Reshaping a minibinder for a bacterial MoaD/ThiS family protein

The target is a bacterial protein of the MoaD/ThiS family: MENFPKPIKIKIFYDKDLKEITQKNSEESIVSEGIYFIDLLYFIFSSYPEISKIFPPGKLGLLLNGERPNEFDILEDGDEVSLIGVKEVEETRWN

The starting design is a helical minibinder of 94 residues: SERELRRRALAALRRARREARDPRDRRDIEAAIRRVEEPGPLSPNVRLFARTVVEMGLTKEEVLDLYRAMSRGGPDAFHDGVLQIRVARRLRAQ

The site centers on a target helix carrying Ile38, Leu41, Tyr42 and Phe45, and on a strand carrying Leu60 and Leu62. Around these largely nonpolar residues lie the Pro57 loop and the charged side chains of Asp39, Arg68 and Glu71. The binder meets this surface mainly with its fifth helix.

Every structure and binding change described here is a computer's prediction, not a laboratory observation. Each step mutates the best design so far, called the baseline, and is compared with it.

With Leu83→Phe, the binder is predicted to bind far less readily. Leu83, in the fifth helix, rests against the target's Leu62 and Glu71. The phenylalanine version yields no reliable bound structure, so there are no new contacts to inspect. A flat, rigid ring may fit poorly where a branched side chain sits. The baseline keeps its leucine.

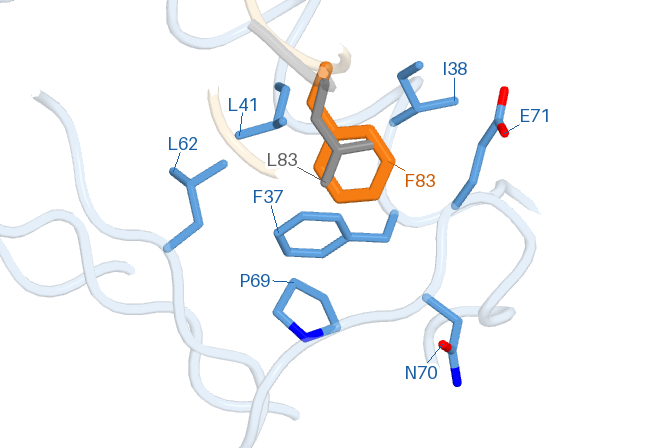
Leu83→Phe near target Phe37, Leu62 and Glu71, with the old side chain in gray, the new one in orange and target residues in blue. The close-ups each come from a single predicted structure, whose polar contacts are dashed; the description keeps to bonds found in a majority of the models.

Swapping in Asp65→Leu is expected to leave a much weaker binder. Asp65, in the fourth helix, lies against the target's Pro57. Leucine might seem a natural partner for a proline ring, but the model cannot place this variant on the target with any certainty. The position may need a small polar side chain, and aspartate stays.

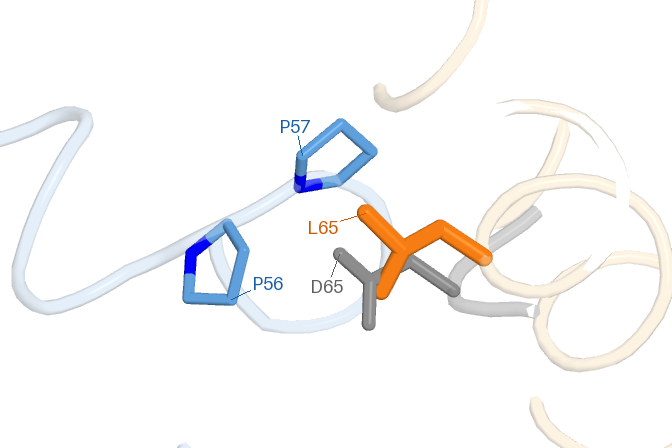
Asp65→Leu beside target Pro56 and Pro57.

For Leu91→Ala, the computed verdict is improved binding. Near the end of the fifth helix, leucine covers the target's Tyr42, Phe45 and Ser46, whereas alanine reaches only Tyr42. New contacts appear elsewhere, however: binder Arg35 leans on Trp94 in the target's tail, and binder Ser43 and Asn45 hydrogen-bond to the backbone of target Trp94 and Arg93. The gain may come from this hold on the tail, though how the mutation would promote it is unclear. Ala91 joins the baseline.

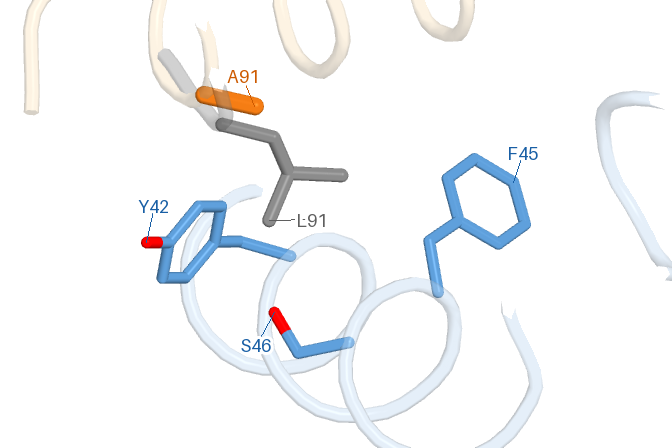
Leu91→Ala against target Tyr42, Phe45 and Ser46.

The predicted effect of Arg35→Glu together with Ala91→Leu is unfavorable. Leucine regains the target's Phe45 and Ser46, but glutamate in the second helix does not keep arginine's contact with target Trp94. Binder Ser43 and Asn45 also let go of the tail. Arginine often lies well against an aromatic ring, so its loss could matter, but the two mutations cannot be judged separately here. Neither is kept.

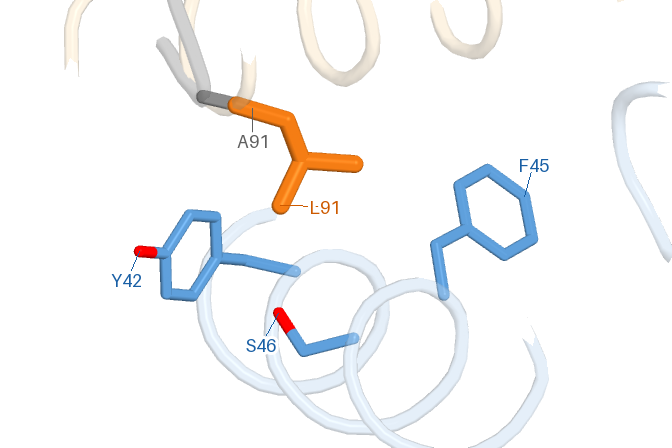
Ala91→Leu, one of the two mutations, against target Tyr42, Phe45 and Ser46.

Ile85→Tyr is likely a setback. Both side chains reach from the fifth helix to the target's Pro57, but with tyrosine, binder Asp65 leaves that proline and binder Arg72 leaves target Lys59. The large ring may push the fourth helix away from this loop. Binder Ser43 gains a contact with target Asn95, and binder His79 a hydrogen bond to the backbone of target Pro69, apparently without making up the loss. Isoleucine stays.

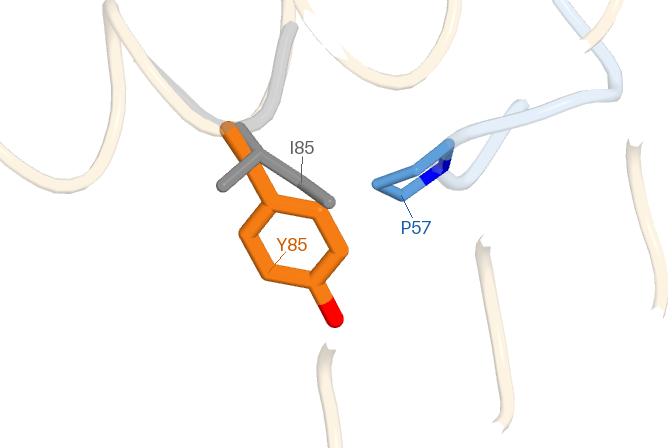
Ile85→Tyr beside target Pro57.

The Pro75→Glu variant is predicted to bind better. Proline, early in the fifth helix, has no lasting contact with the target. Glutamate lies along the target's Arg68 and forms a salt bridge with it, while binder Leu83 picks up target Phe37. The likely benefit is a second acid, next to binder Asp76, facing that positive charge. Glu75 is carried forward.

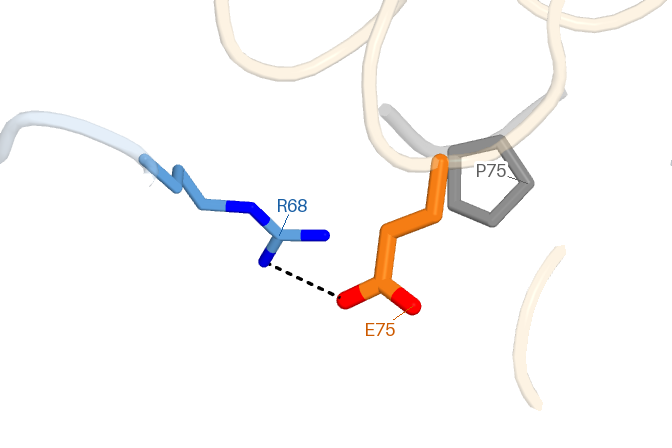
Pro75→Glu next to target Arg68.

Carrying both Asp65→Asn and Leu83→Trp, the binder is modelled to bind about as before. Asparagine keeps the contact with target Pro57. Tryptophan retains leucine's target partners, now Phe37, Leu62, Pro69 and Glu71, and adds Ile38, Leu41 and Asn70. Meanwhile binder Asp80 shifts from target Leu62 to Leu60, and binder Ile85 loses Pro57. Either mutation could be masking the other's effect, but bulk alone evidently does not explain why phenylalanine fares so badly at 83. The baseline is unchanged.

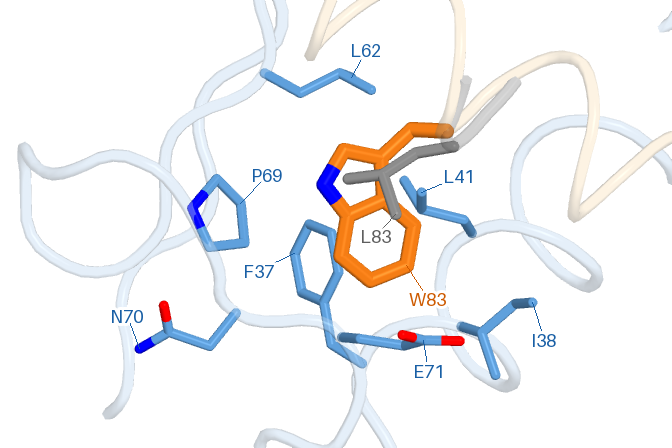
Leu83→Trp, one of the two mutations, among target Phe37, Ile38, Leu41, Leu62 and Glu71.

Putting in Asp65→Tyr should, by the model, make a far weaker binder. Tyrosine still meets the target's Pro57, but the surroundings rearrange. Binder Ala69 moves onto that proline, and binder Arg72 trades target Lys59 for a hydrogen bond to the Pro57 backbone. Binder Gln84 loses both its contact with Pro57 and its hydrogen bond to the backbone of target Phe55. Taken with leucine and asparagine, this suggests that a larger, more hydrophobic residue at 65 disturbs how the loop is held. Aspartate remains.

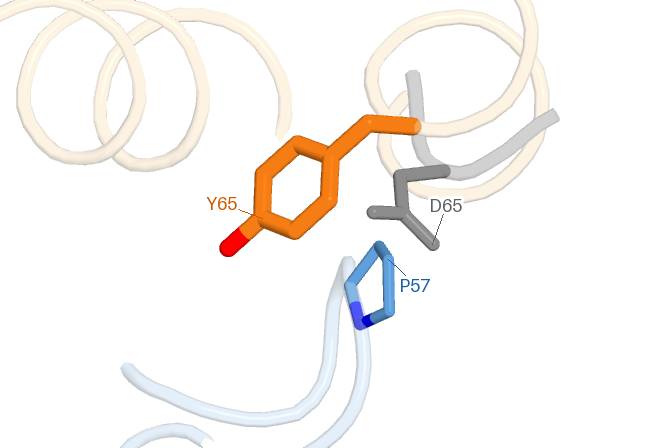
Asp65→Tyr beside target Pro57.

The modelled verdict on Arg90→His is worse binding. From the fifth helix, arginine lies over the target's Ile38 and makes a salt bridge with Asp39. Histidine, shorter and mostly uncharged, touches target Tyr42 instead, and binder Leu83 slips off target Pro69. The missing charge pair is the simplest explanation, and the baseline keeps Arg90.

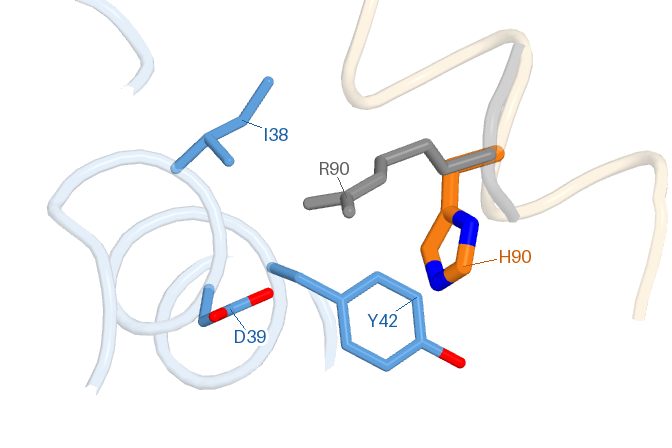
Arg90→His near target Ile38, Asp39 and Tyr42.

Arg86→Leu comes out neutral for predicted binding. One helical turn earlier, this arginine both rests on the target's Glu71 and forms a salt bridge with it. Leucine keeps the touch and gives up the charge pairing. This bridge seems to be worth little, perhaps because water competes well for both charges. With nothing gained, arginine stays.

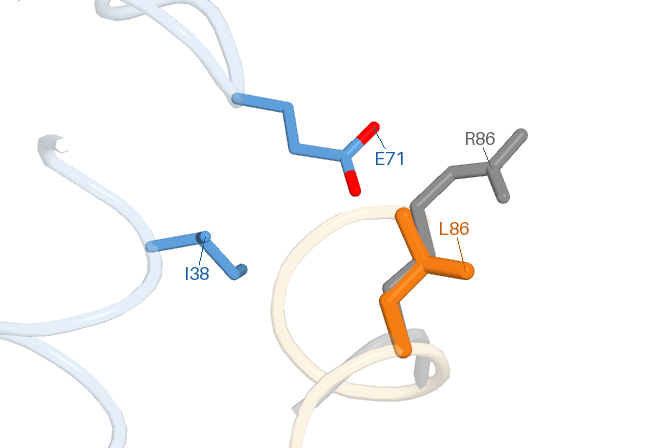
Arg86→Leu near target Ile38 and Glu71.

His79→Asn probably costs binding, according to the model. Histidine, in the fifth helix, lies against the target's Arg68 and hydrogen-bonds to the backbone of Pro69. Asparagine can also donate hydrogen bonds, yet it finds no steady partner. Binder Glu75 loses its salt bridge to Arg68 as well, and binder Leu83 loses target Phe37. The ring may help position Arg68 for its neighbors, and His79 is retained.

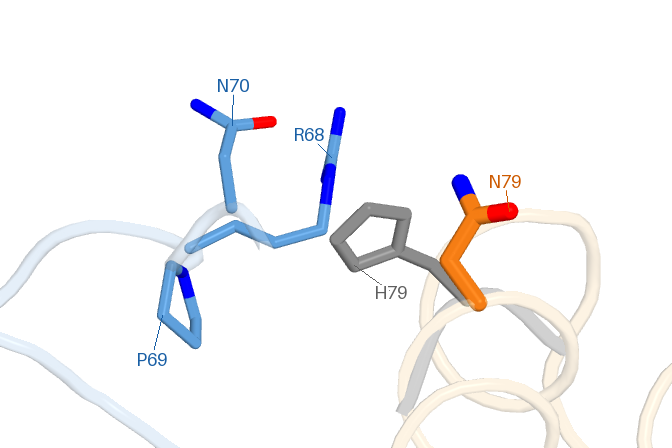
His79→Asn near target Arg68, Pro69 and Asn70.

The variant with Ser71→Ala and Arg90→Ala is computed to bind worse. Serine, in the fourth helix, hydrogen-bonds to the target's Trp94, while alanine has no hydroxyl and only grazes the tail. Ala90 touches target Tyr42 but gives up Ile38 and the Asp39 salt bridge. Binder Asp80 also loses target Gly61, and binder Leu83 loses Pro69. The result agrees with the histidine variant at 90, so it does not establish a separate cost for Ser71. Both mutations are dropped.

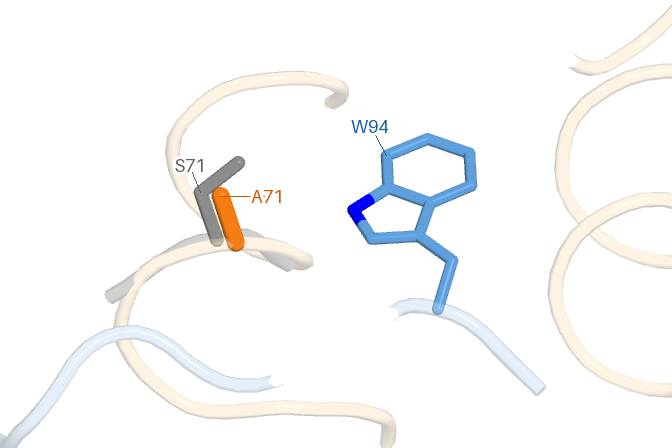
Ser71→Ala, one of the two mutations, beside target Trp94.

With Arg72→Leu, predicted binding stays about where it was. This fourth-helix arginine lies against the target's Lys59 and Glu88, which brings it close to the lysine's like charge. Leucine removes that repulsion but only brushes target Lys59 and Val89. The relief and the lost contact may cancel, or neither may matter much. The baseline keeps Arg72.

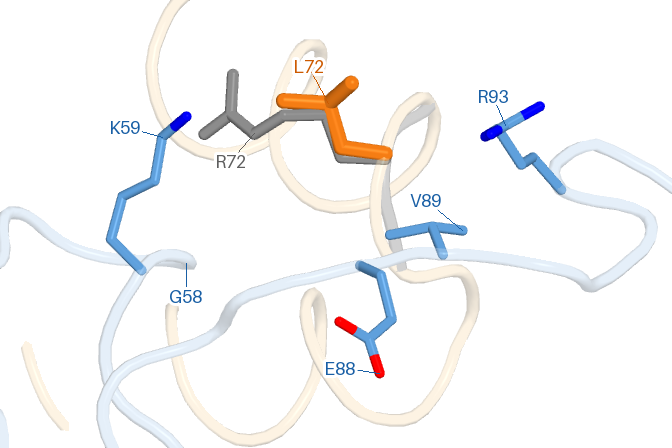
Arg72→Leu near target Lys59, Glu88 and Val89.

Swapping in Asn45→Lys is expected to give an equally good binder. At this third-helix position, either residue hydrogen-bonds to the backbone of target Arg93 and rests on Trp94, which may explain the tolerance. Farther away, binder Arg72 loses target Lys59 and binder Glu75 loses Arg68. The lack of a penalty is a reason not to credit the Glu75 salt bridge too firmly. Asparagine stays.

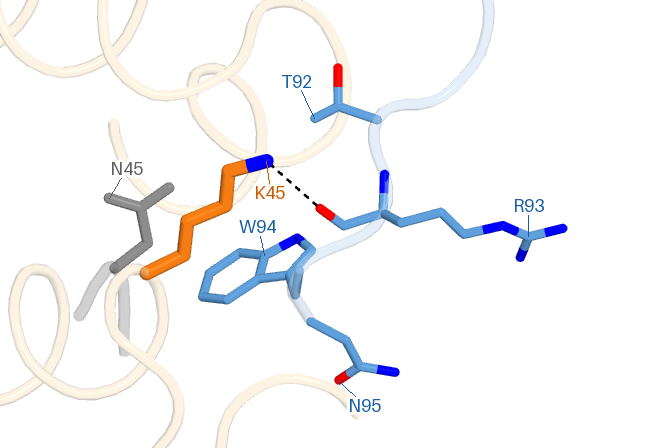
Asn45→Lys along target Thr92, Arg93, Trp94 and Asn95.

For Leu83→His, the computed verdict is much worse binding. Histidine keeps the target's Phe37, Leu62 and Glu71, adds Asn70 and hydrogen-bonds to the backbone of Pro69, so the contacts alone do not explain the drop. Burying a polar ring among nonpolar residues may be costly. Since phenylalanine also fares badly, shape probably matters too, with tryptophan perhaps compensating through its wider reach. Leu83 remains.

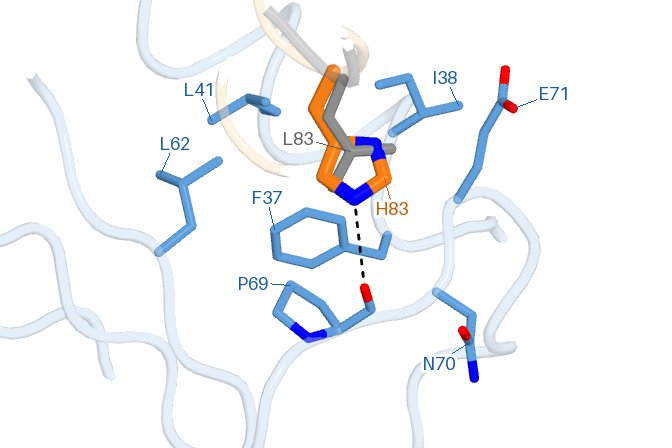
Leu83→His among target Phe37, Leu62, Pro69, Asn70 and Glu71.

The predicted effect of Ala88→Glu together with Ala91→Leu is favorable. Binder Ala88, in the fifth helix, has no steady partner, whereas glutamate reaches the target's Ser52. Ala91 by now only skims target Tyr42, and leucine again covers Tyr42, Phe45 and Ser46. There are small losses: binder Glu75 lies less closely on target Arg68, binder Asp80 drops its hydrogen bond to the Leu62 backbone, and binder Leu83 leaves Pro69. Neither mutation can take the credit alone, and since removing this leucine helped earlier, its value seems to depend on the surrounding sequence. Both enter the baseline.

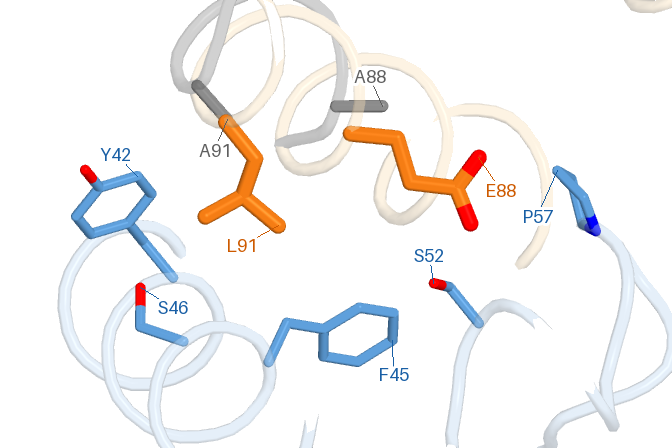
Ala88→Glu and Ala91→Leu near target Tyr42, Phe45, Ser46, Ser52 and Pro57.

Leu91→Gly is likely a step backward. Glycine hardly reaches the target's Tyr42 and leaves Phe45 and Ser46 uncovered. Binder Asp80 regains its hydrogen bond, binder Arg86 meets target Ile38 and binder Glu88 meets Pro57, but binder Asn45 loses target Asn95 and binder Leu83 loses Ile38. Alanine also gives up packing here yet scores an earlier predicted gain, so glycine's tendency to loosen a helix may be part of the difference. Leucine is kept.

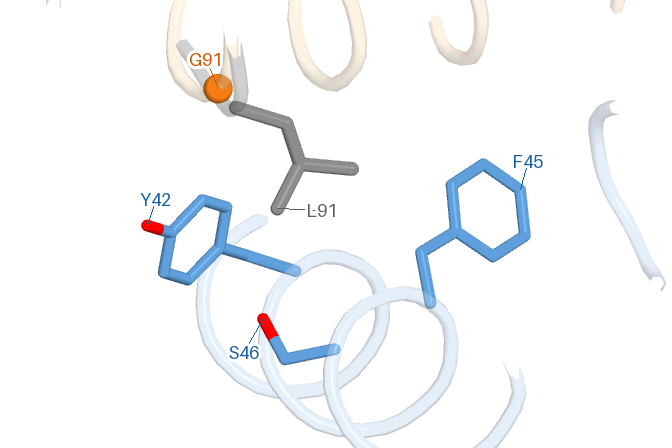
Leu91→Gly against target Tyr42, Phe45 and Ser46.

The Arg86→Ile variant is predicted to bind about as well as the baseline. Isoleucine exchanges the salt bridge with target Glu71 for a nonpolar contact with Ile38, and binder Leu83 recovers target Pro69. As with leucine at this position, the charge appears dispensable, but replacing it brings no advantage. Arg86 stays.

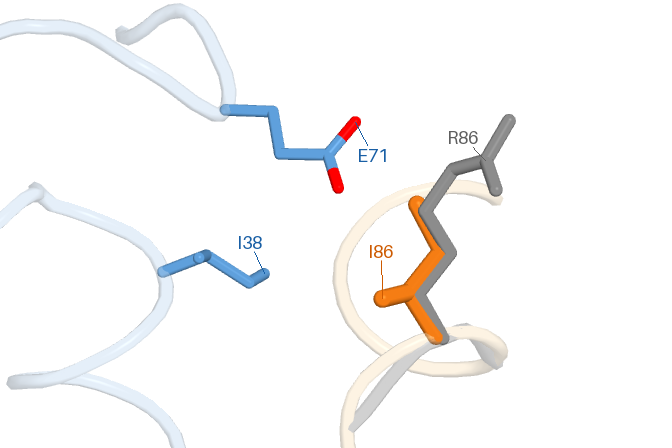
Arg86→Ile near target Ile38 and Glu71.

The best design overall is the one that gained Ala88→Glu and Ala91→Leu. Because position 91 has returned to leucine, it differs from the start only by Pro75→Glu and Ala88→Glu. It is predicted to bind far better than the starting design, with a confidently modelled interface.

Its sequence is: SERELRRRALAALRRARREARDPRDRRDIEAAIRRVEEPGPLSPNVRLFARTVVEMGLTKEEVLDLYRAMSRGGEDAFHDGVLQIRVERRLRAQ

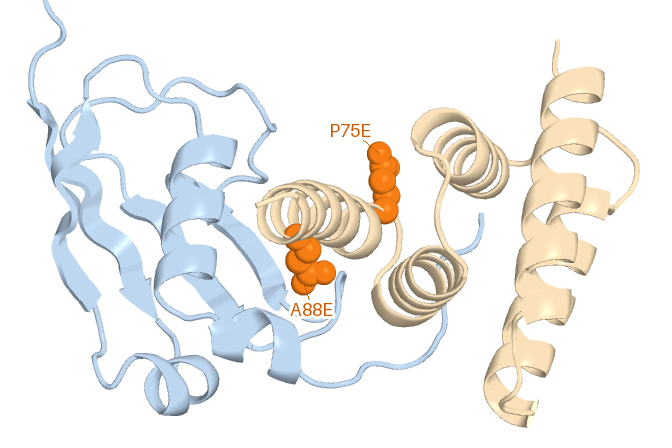
The whole final complex, with the target in pale blue, the binder in pale orange and the side chains that differ from the start as orange spheres.

For this target, the predictions favor a helix with a nonpolar center and polar flanks. Binder Leu83 sits among target Phe37, Ile38 and Leu62, and binder Val87, never varied here, meets Ile38, Leu41, Tyr42 and Phe45. Phenylalanine and histidine at 83 are best avoided, while tryptophan is tolerated at least alongside Asn65. Position 91 takes leucine or alanine depending on context, with glycine disfavored. The best model pairs Leu91 with a glutamate at 88 that reaches target Ser52.

On the flanks, the predictions favor binder Arg90 opposite target Asp39, and binder Glu75, Asp76 and His79 around target Arg68. At the target's Pro57 loop, they favor a small polar residue at binder position 65, Ile85 over tyrosine, and an undisturbed Gln84. Leucine and tyrosine at 65 are both strongly disfavored. The target's Trp94 nestles among binder Arg35, Val46, Phe49, Tyr67, Met70 and Ser71, an arrangement that looks worth preserving, although its parts are not tested singly. Binder positions 45, 72 and 86 accept the substitutions tried with little predicted change, making them the more forgiving places to alter.